# Fitting a minibinder to CheY

A site with clustered carboxylates beside nonpolar side chains poses a chemical problem: a binder must cover the oily surface without stripping water from charges it cannot pair. Here that site belongs to the chemotaxis protein CheY from Geobacteraceae, and the binder has 94 residues. All structures and outcomes are computed rather than measured, so real binding may differ.

Target sequence: MGGNFVVKRRVLIVDDTADIRLMLRYLIERENYEIVAEAADGVEAVERFFECRPDITIMDIDLPFKSGVQAAREILSRNGGARIIFCSGTAKHQELSELGSGGELPSFIRKPFLPAQLYRAMDMQC

Starting binder: QEDKEFFKRFMKRIIEKARELIKNSDDDEAKRKIRKKITVLYWISEFFPDEDDDDDDFSGFSYDDISSDMSVDDFFDLFNRLFRRFRRRIERRR

Here is the predicted structure of the unmutated complex.
């Protein structure tokens, strides 16, 4: 049980709601992960991604200014290996499938979701 | 024990009311914000009966807090009261 000495996976969380970011931080930091940055919109998301280069990005789709899908498209065009988990209560899968040209498709979790669903999606990132 | 059953029913009712507010609203931004609050309410529902620390329980909430005439603003006020208690609990348990 060497959790304090194991390199934690680095996570960027993106959601425009502070309540959700607080809850995500609480859920994620209880496990072997580290929140390295937060962003409240799609423009910030792209900036933080390339500043901190996270292992995993938890991305809300419905963001102001630049949508989560648009932000993911920009990130993936510059880093095709980026690992993105989308969270949304209203998005259709069709928009997400447009991101997966010849590579890995981003994961998707529908809101509301249980913490176990989040952890499972995060663990699948290898 | 009956407090845990009250909490579950209360959370179910506030979520149902939130969905009703979405259905009856023409304000896309309000609907978006309410959907996000539903997600948080769902997470609170999963954590709060969970255990160990029965400080800051949901005393002071009743079904009367969820009126049939509840406005969107009334819902946000109720949500903020609820979330404040949960936030204090998770900050102490870090």
């Amino acid at each position: 049980m060497g959790g304090n000495f194991v390199v934690k996976r680095r996570v960027l969380i993106v959601d425009d709601t502070a309540d959700i970011r607080l809850m995500l931080r609480y859920l994620i930091e209880r496990e072997n992960y580290e929140i390295v940055a937060e962003a409240a919109d799609g423009v910030e998301a792209v900036e933080r991604f390339f500043e901190c280069r996270p292992d995993i990005t938890i991305m809300d789709i419905d963001l102001p200014f630049k949508s989560g899908v648009q932000a993911a498209r920009e990130i993936l065009s510059r880093n095709g290996g980026a690992r993105i988990i989308f969270c949304s209560g209203t998005a259709k899968h069709q928009e997400l499938s447009e991101l997966g040209s010849g590579g890995e498709l981003p994961s998707f979790i529908r809101k509301p979701f249980l913490p176990a669903q989040l952890y499972r999606a995060m663990d699948m990132q290898c | 024990q009956e407090d845990k059953e009250f909490f579950k029913r209360f959370m179910k009712r506030i979520i149902e009311k939130a969905r009703e507010l979405i259905k009856n609203s023409d304000d896309d931004e309000a609907k978006r914000k309410i959907r996000k609050k539903i997600t948080v309410l769902y997470w609170i529902s999963e954590f709060f009966p969970d255990e160990d620390d029965d400080d800051d329980d949901f005393s002071g909430f009743s079904y009367d807090d969820i009126s049939s005439d509840m406005s969107v603003d009334d819902f946000f006020d109720l949500f903020n009261r609820l979330f404040r208690r949960f936030r204090r609990r998770i900050e102490r348990r870090r």

Each mutant is made from the running best, initially the starting binder. Substitutions carry forward only where stated.

## Around target Asp19 and Met23

After F83D, does the binder attach better than before?

Prediction: No, it attaches less well. Binder Phe83, on helix 3, rests against target Asp19, Leu22 and Met23. Aspartate gives up that packing and puts a negative charge near Asp19, probably adding repulsion.

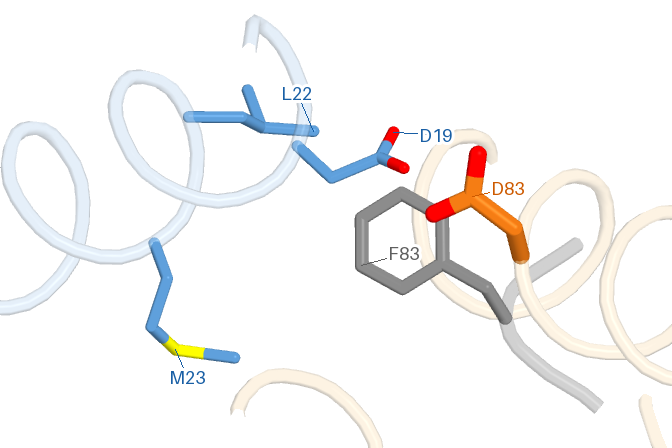
F83D beside target Asp19, Leu22 and Met23, with the old side chain gray, the new one orange and target residues blue. In every panel, a dashed line is a polar contact in that particular model; the text follows the consensus of the predictions, so the two can differ.

Does W43G show enhanced affinity over the running best?

Prediction: Yes, modelled affinity is enhanced, and W43G carries forward. Binder Trp43, on helix 2, contacts target Ile20, Met23, Leu24, Leu27 and Phe113, whereas glycine only grazes Met23 and Pro115. However, binder Arg35 and Ile38 now reach target Pro112, and binder Thr39 takes over tryptophan's hydrogen bond to the target's Phe113 backbone. Removing bulk may let the helix settle better.

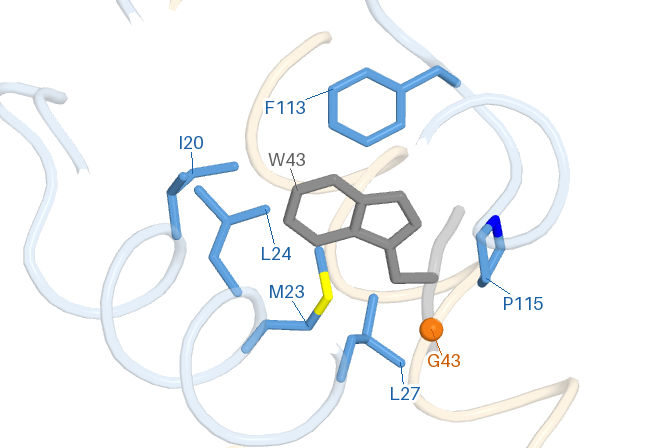
W43G with target Ile20, Met23, Leu27 and Phe113.

How should R32D/G43N rank against the running best?

Prediction: Far below it. Binder position 32, on helix 2, trades a salt bridge with target Asp16 for a like charge near Asp62. Binder Asn43 touches target Met23, Leu27 and Pro115 and bonds to the Phe113 backbone, while the recent gains at binder Arg35 and Thr39 disappear. Neither substitution is isolated.

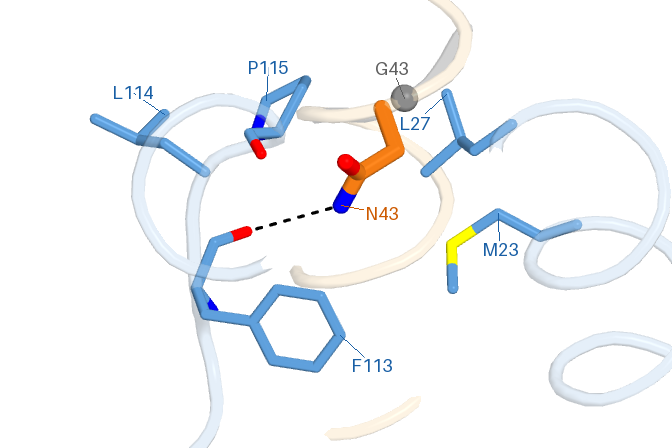
G43N with target Met23, Leu27, Phe113 and Pro115.

At your best estimate, does V40L strengthen, weaken or preserve binding?

Prediction: It preserves binding, by this estimate. Either side chain at this helix 2 position meets target Asp19, Ile20 and Met23. Among other shifts, the salt bridge to Asp19 passes from binder Lys37 to Arg87. A slightly larger aliphatic group seems tolerated, but valine stays.

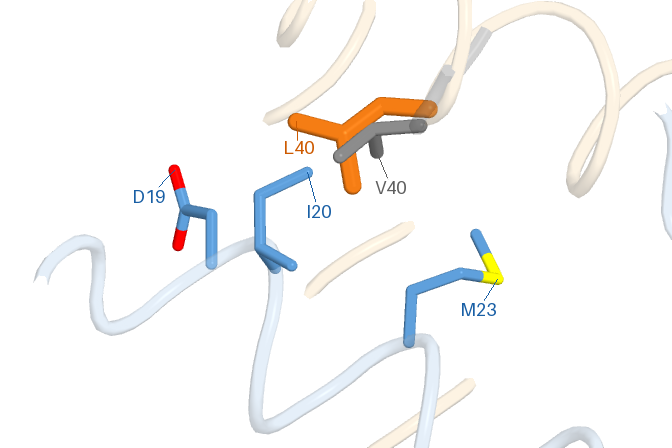
V40L with target Asp19, Ile20 and Met23.

What does V40W/F79H do to the strength of the complex?

Prediction: It weakens the modelled complex. Binder His79, on helix 3, hydrogen-bonds to target Asp19 where phenylalanine packed. Binder positions 39 and 40 both lose target Ile20, and Thr39 loses its backbone bond. Tryptophan may be too bulky here, though histidine could contribute.

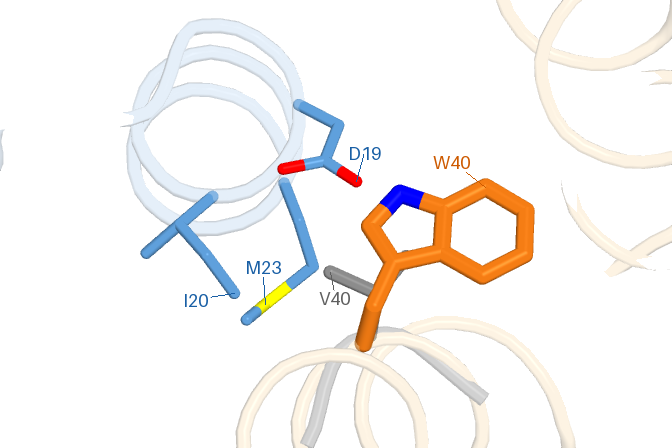
V40W with target Asp19, Ile20 and Met23.

Does the binder attach better after F83R?

Prediction: No, it attaches much less well. Binder Arg83 forms a salt bridge with target Asp19 but loses phenylalanine's contact with Leu22. An ion pair apparently cannot replace the nonpolar ring.

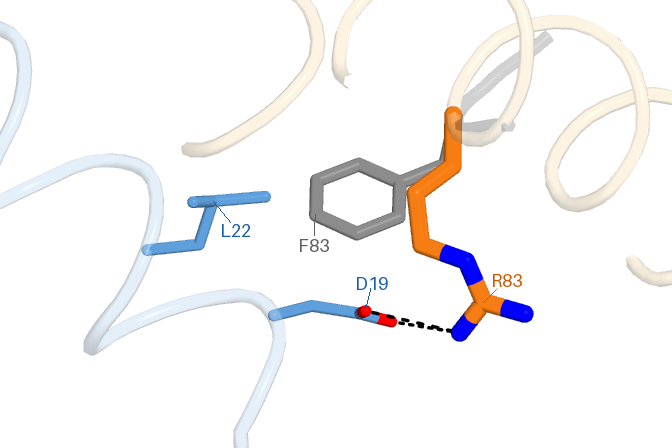
F83R with target Asp19 and Leu22.

Does V40Y/E46L show enhanced affinity?

Prediction: No, expected affinity is greatly diminished. Beforehand, binder Val40 contacts target Asp19, Ile20 and Met23, and binder Glu46, on the same helix, contacts target Pro115. The mutant cannot be placed reliably, so contacts offer no explanation.

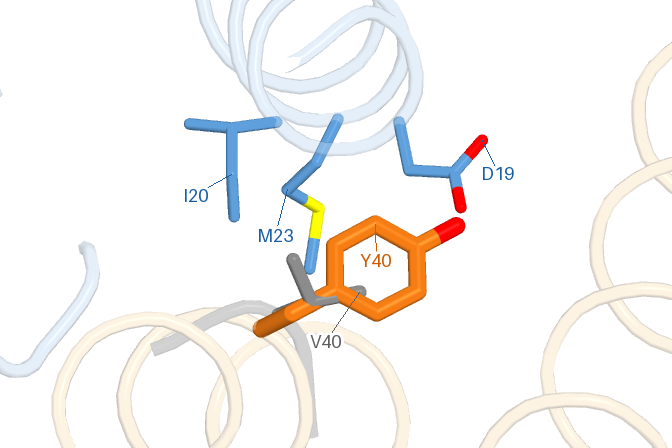
V40Y with target Asp19, Ile20 and Met23.

Where does R35A/F83Y rank against the running best?

Prediction: Far below it. Binder Arg35 lies against target Gly89 and Pro112, while alanine touches Lys111 instead. Binder Tyr83 retains target Asp19 and Leu22. Lost arginine packing or an awkwardly buried hydroxyl could be responsible.

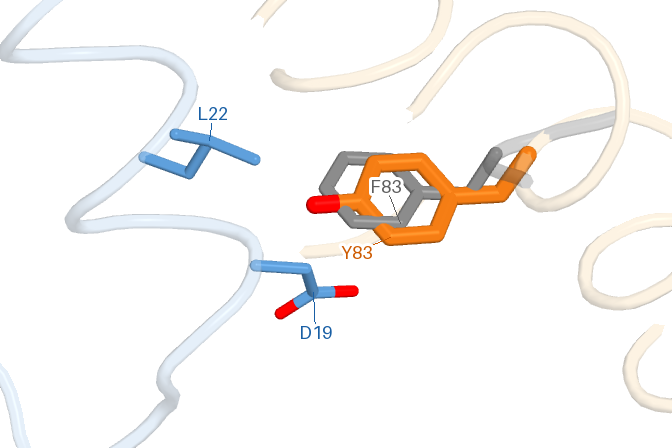
F83Y with target Asp19 and Leu22.

## Along helix 2 and across to helix 3

Would you estimate that R32E strengthens, weakens or preserves binding?

Prediction: It preserves binding, by this estimate, and arginine stays. Binder position 32 loses its salt bridge to target Asp16 and brings a negative charge near Asp62. This tolerance suggests that asparagine was the main problem in R32D/G43N.

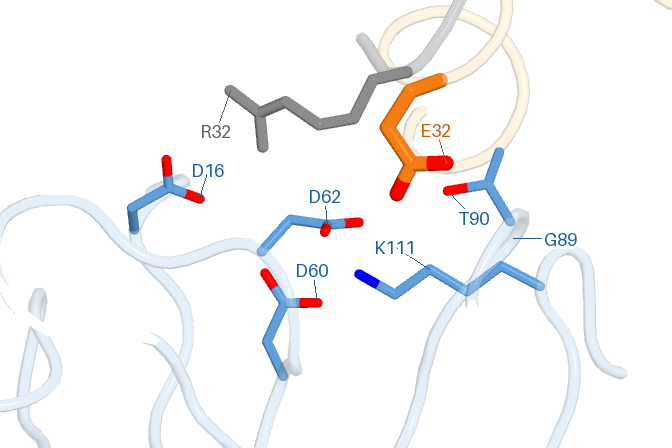
R32E with target Asp16, Asp60 and Asp62.

What does G43K do to the strength of the complex?

Prediction: It greatly weakens the modelled complex. Binder Gly43 lightly brushes target Met23 and Pro115, and no trustworthy arrangement emerges with lysine. A long, charged side chain plausibly suits this close, nonpolar spot poorly.

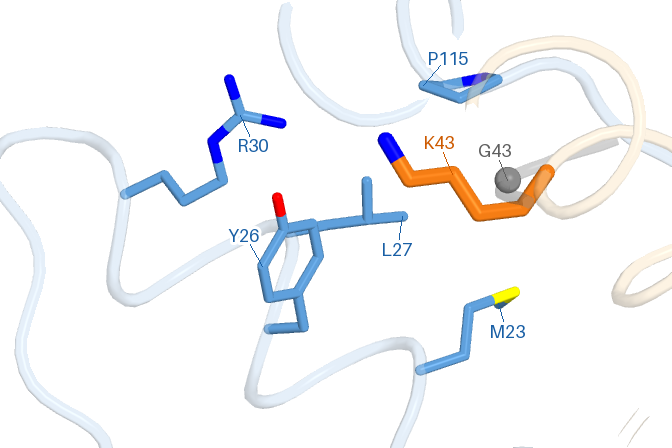
G43K with target Met23, Leu27 and Pro115.

After T39S/F79K, does the binder attach better?

Prediction: No, it attaches far less well. Binder Ser39 touches target Pro112, giving up threonine's contacts with Ile20 and Phe113, including the backbone bond. Binder Lys79 forms a salt bridge with target Asp19, but binder Arg35 and Val40 lose target Pro112 and Met23, respectively. The lost packing may outweigh the charge pairing.

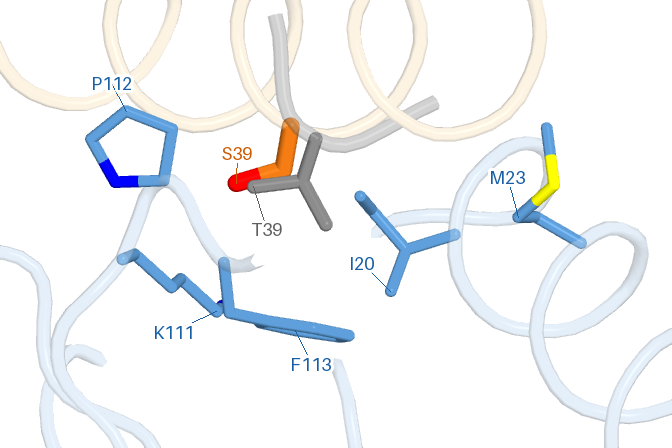
T39S with target Ile20, Pro112 and Phe113.

Is affinity enhanced in V40W/F83M?

Prediction: No, computed affinity is sharply diminished. Binder position 40 loses target Ile20, and position 83 loses target Leu22. Binder Phe86 picks up Leu22 and binder Arg87 pairs with target Asp19, apparently without compensating. As in the earlier V40W mutant, binder Thr39 loses its backbone bond, suggesting a displaced helix.

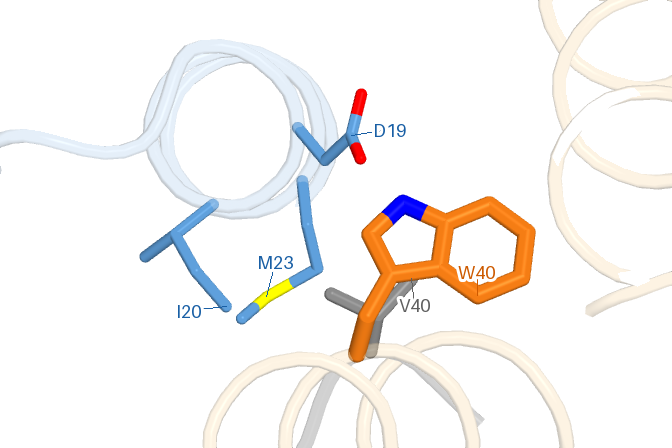
V40W beside target Asp19, Ile20 and Met23.

How should K37Y/F83R rank against the running best?

Prediction: Far below it. Binder Lys37, on helix 2, has a salt bridge to target Asp19, which tyrosine scarcely reaches. Binder Arg83 pairs with Asp19 but again loses target Leu22. Since F83R alone is very costly, the effect of K37Y remains unclear.

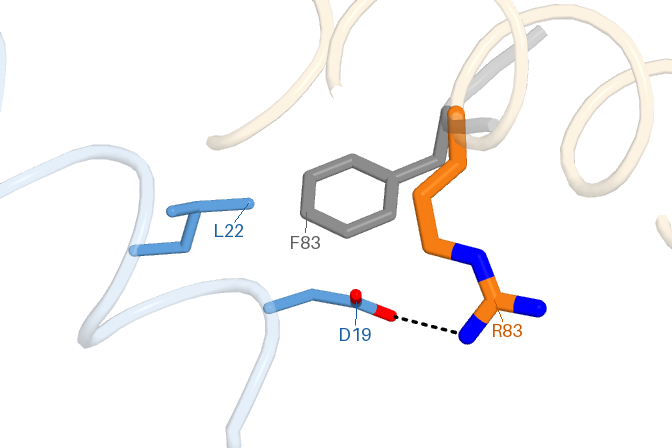
F83R beside target Asp19 and Leu22.

## Beside the target's Pro112 loop

Do you expect I38V to strengthen, weaken or preserve binding?

Prediction: It weakens binding, by this estimate. Binder Val38, one carbon smaller, still touches target Pro112. Binder Thr39 loses its bond to target Phe113, while binder Glu51 gains a salt bridge with target Arg30. The fit may be looser, but the contacts do not settle the cause.

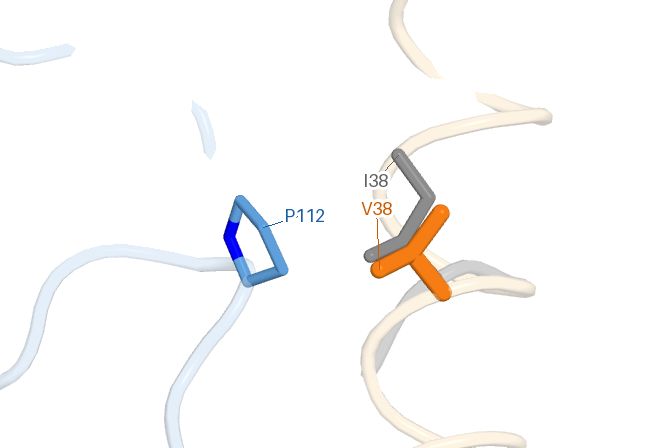
I38V with target Pro112.

What does T39I/I90L do to the strength of the complex?

Prediction: It strengthens the modelled complex, and both substitutions carry forward. Binder Ile39 lacks threonine's hydrogen bond but keeps target Ile20 and Phe113 and adds Lys111 and Pro112. Binder Leu90, on helix 3, keeps target Tyr26 and loses Leu22. Binder Val40 and Tyr42 lose target Asp19 and Pro112, respectively. Broader nonpolar packing at position 39 is a plausible explanation, although neither substitution is tested alone.

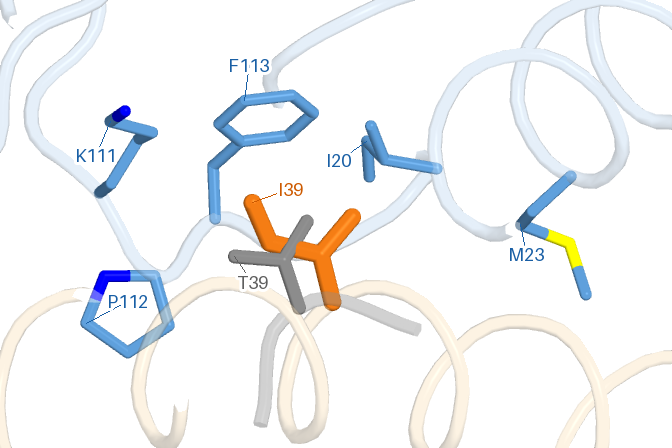
T39I with target Ile20, Lys111, Pro112 and Phe113.

Does the binder attach better after R35W/I44V?

Prediction: No, it attaches much less well. On helix 2, binder Trp35 still meets target Pro112, and position 44 remains marginal to target Met23. Elsewhere, salt bridges vanish from binder Lys36 to target Asp15 and Asp60, and from binder Arg32 to target Asp16. Given the tolerance of R32E, the Lys36 losses seem the likelier cause.

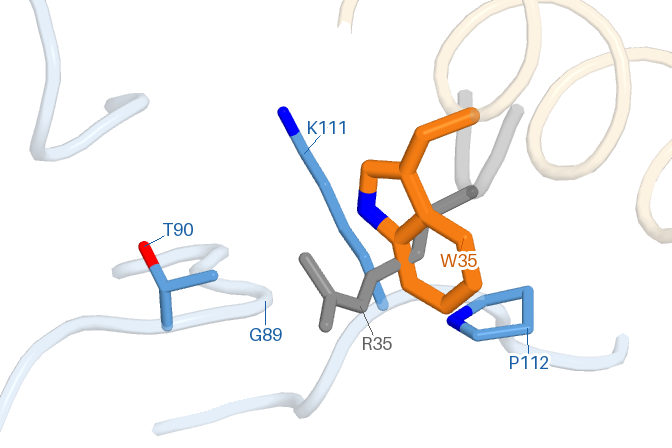
R35W with target Gly89, Thr90, Lys111 and Pro112.

## The whole interface

The overall best design carries T39I/W43G/I90L. Its predicted binding is far better than that of the starting binder, and its interface is modelled with confidence.

Final binder: QEDKEFFKRFMKRIIEKARELIKNSDDDEAKRKIRKKIIVLYGISEFFPDEDDDDDDFSGFSYDDISSDMSVDDFFDLFNRLFRRFRRRLERRR

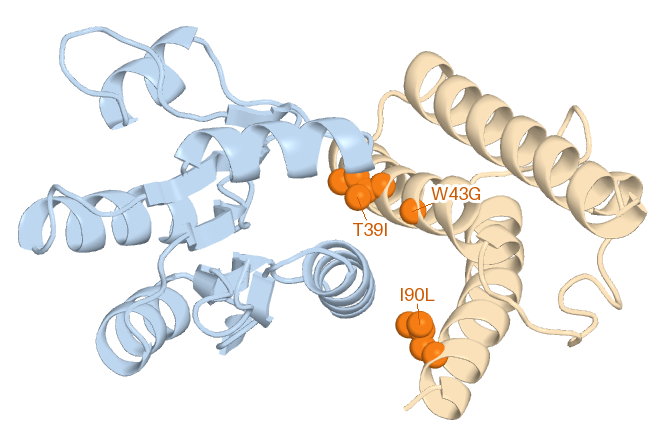
The final complex, with the target pale blue, the binder pale orange and the side chains changed by T39I/W43G/I90L as orange spheres.

The predictions favor a binder whose helix 2 fits closely against nonpolar surface. That means glycine at 43, isoleucines at 38 and 39 beside target Pro112, and valine or leucine at 40 over target Ile20 and Met23. On helix 3, they favor Phe83 against target Asp19 and Leu22, with Leu90 accepted beside target Tyr26.

Binder Lys36 pairs with target Asp15, Asp16 and Asp60, and binder Phe47 and Phe86 flank target Tyr26. These contacts suggest a need for a cation and aromatic rings, though none of these positions is varied. The positive charge of binder Arg32 appears dispensable.

The predictions argue against bulky or polar side chains at binder position 43, charges at 83 and, on the evidence of double mutants only, large aromatics at 40 or replacing Arg35. They do not favor trading nonpolar packing for a salt bridge to target Asp19.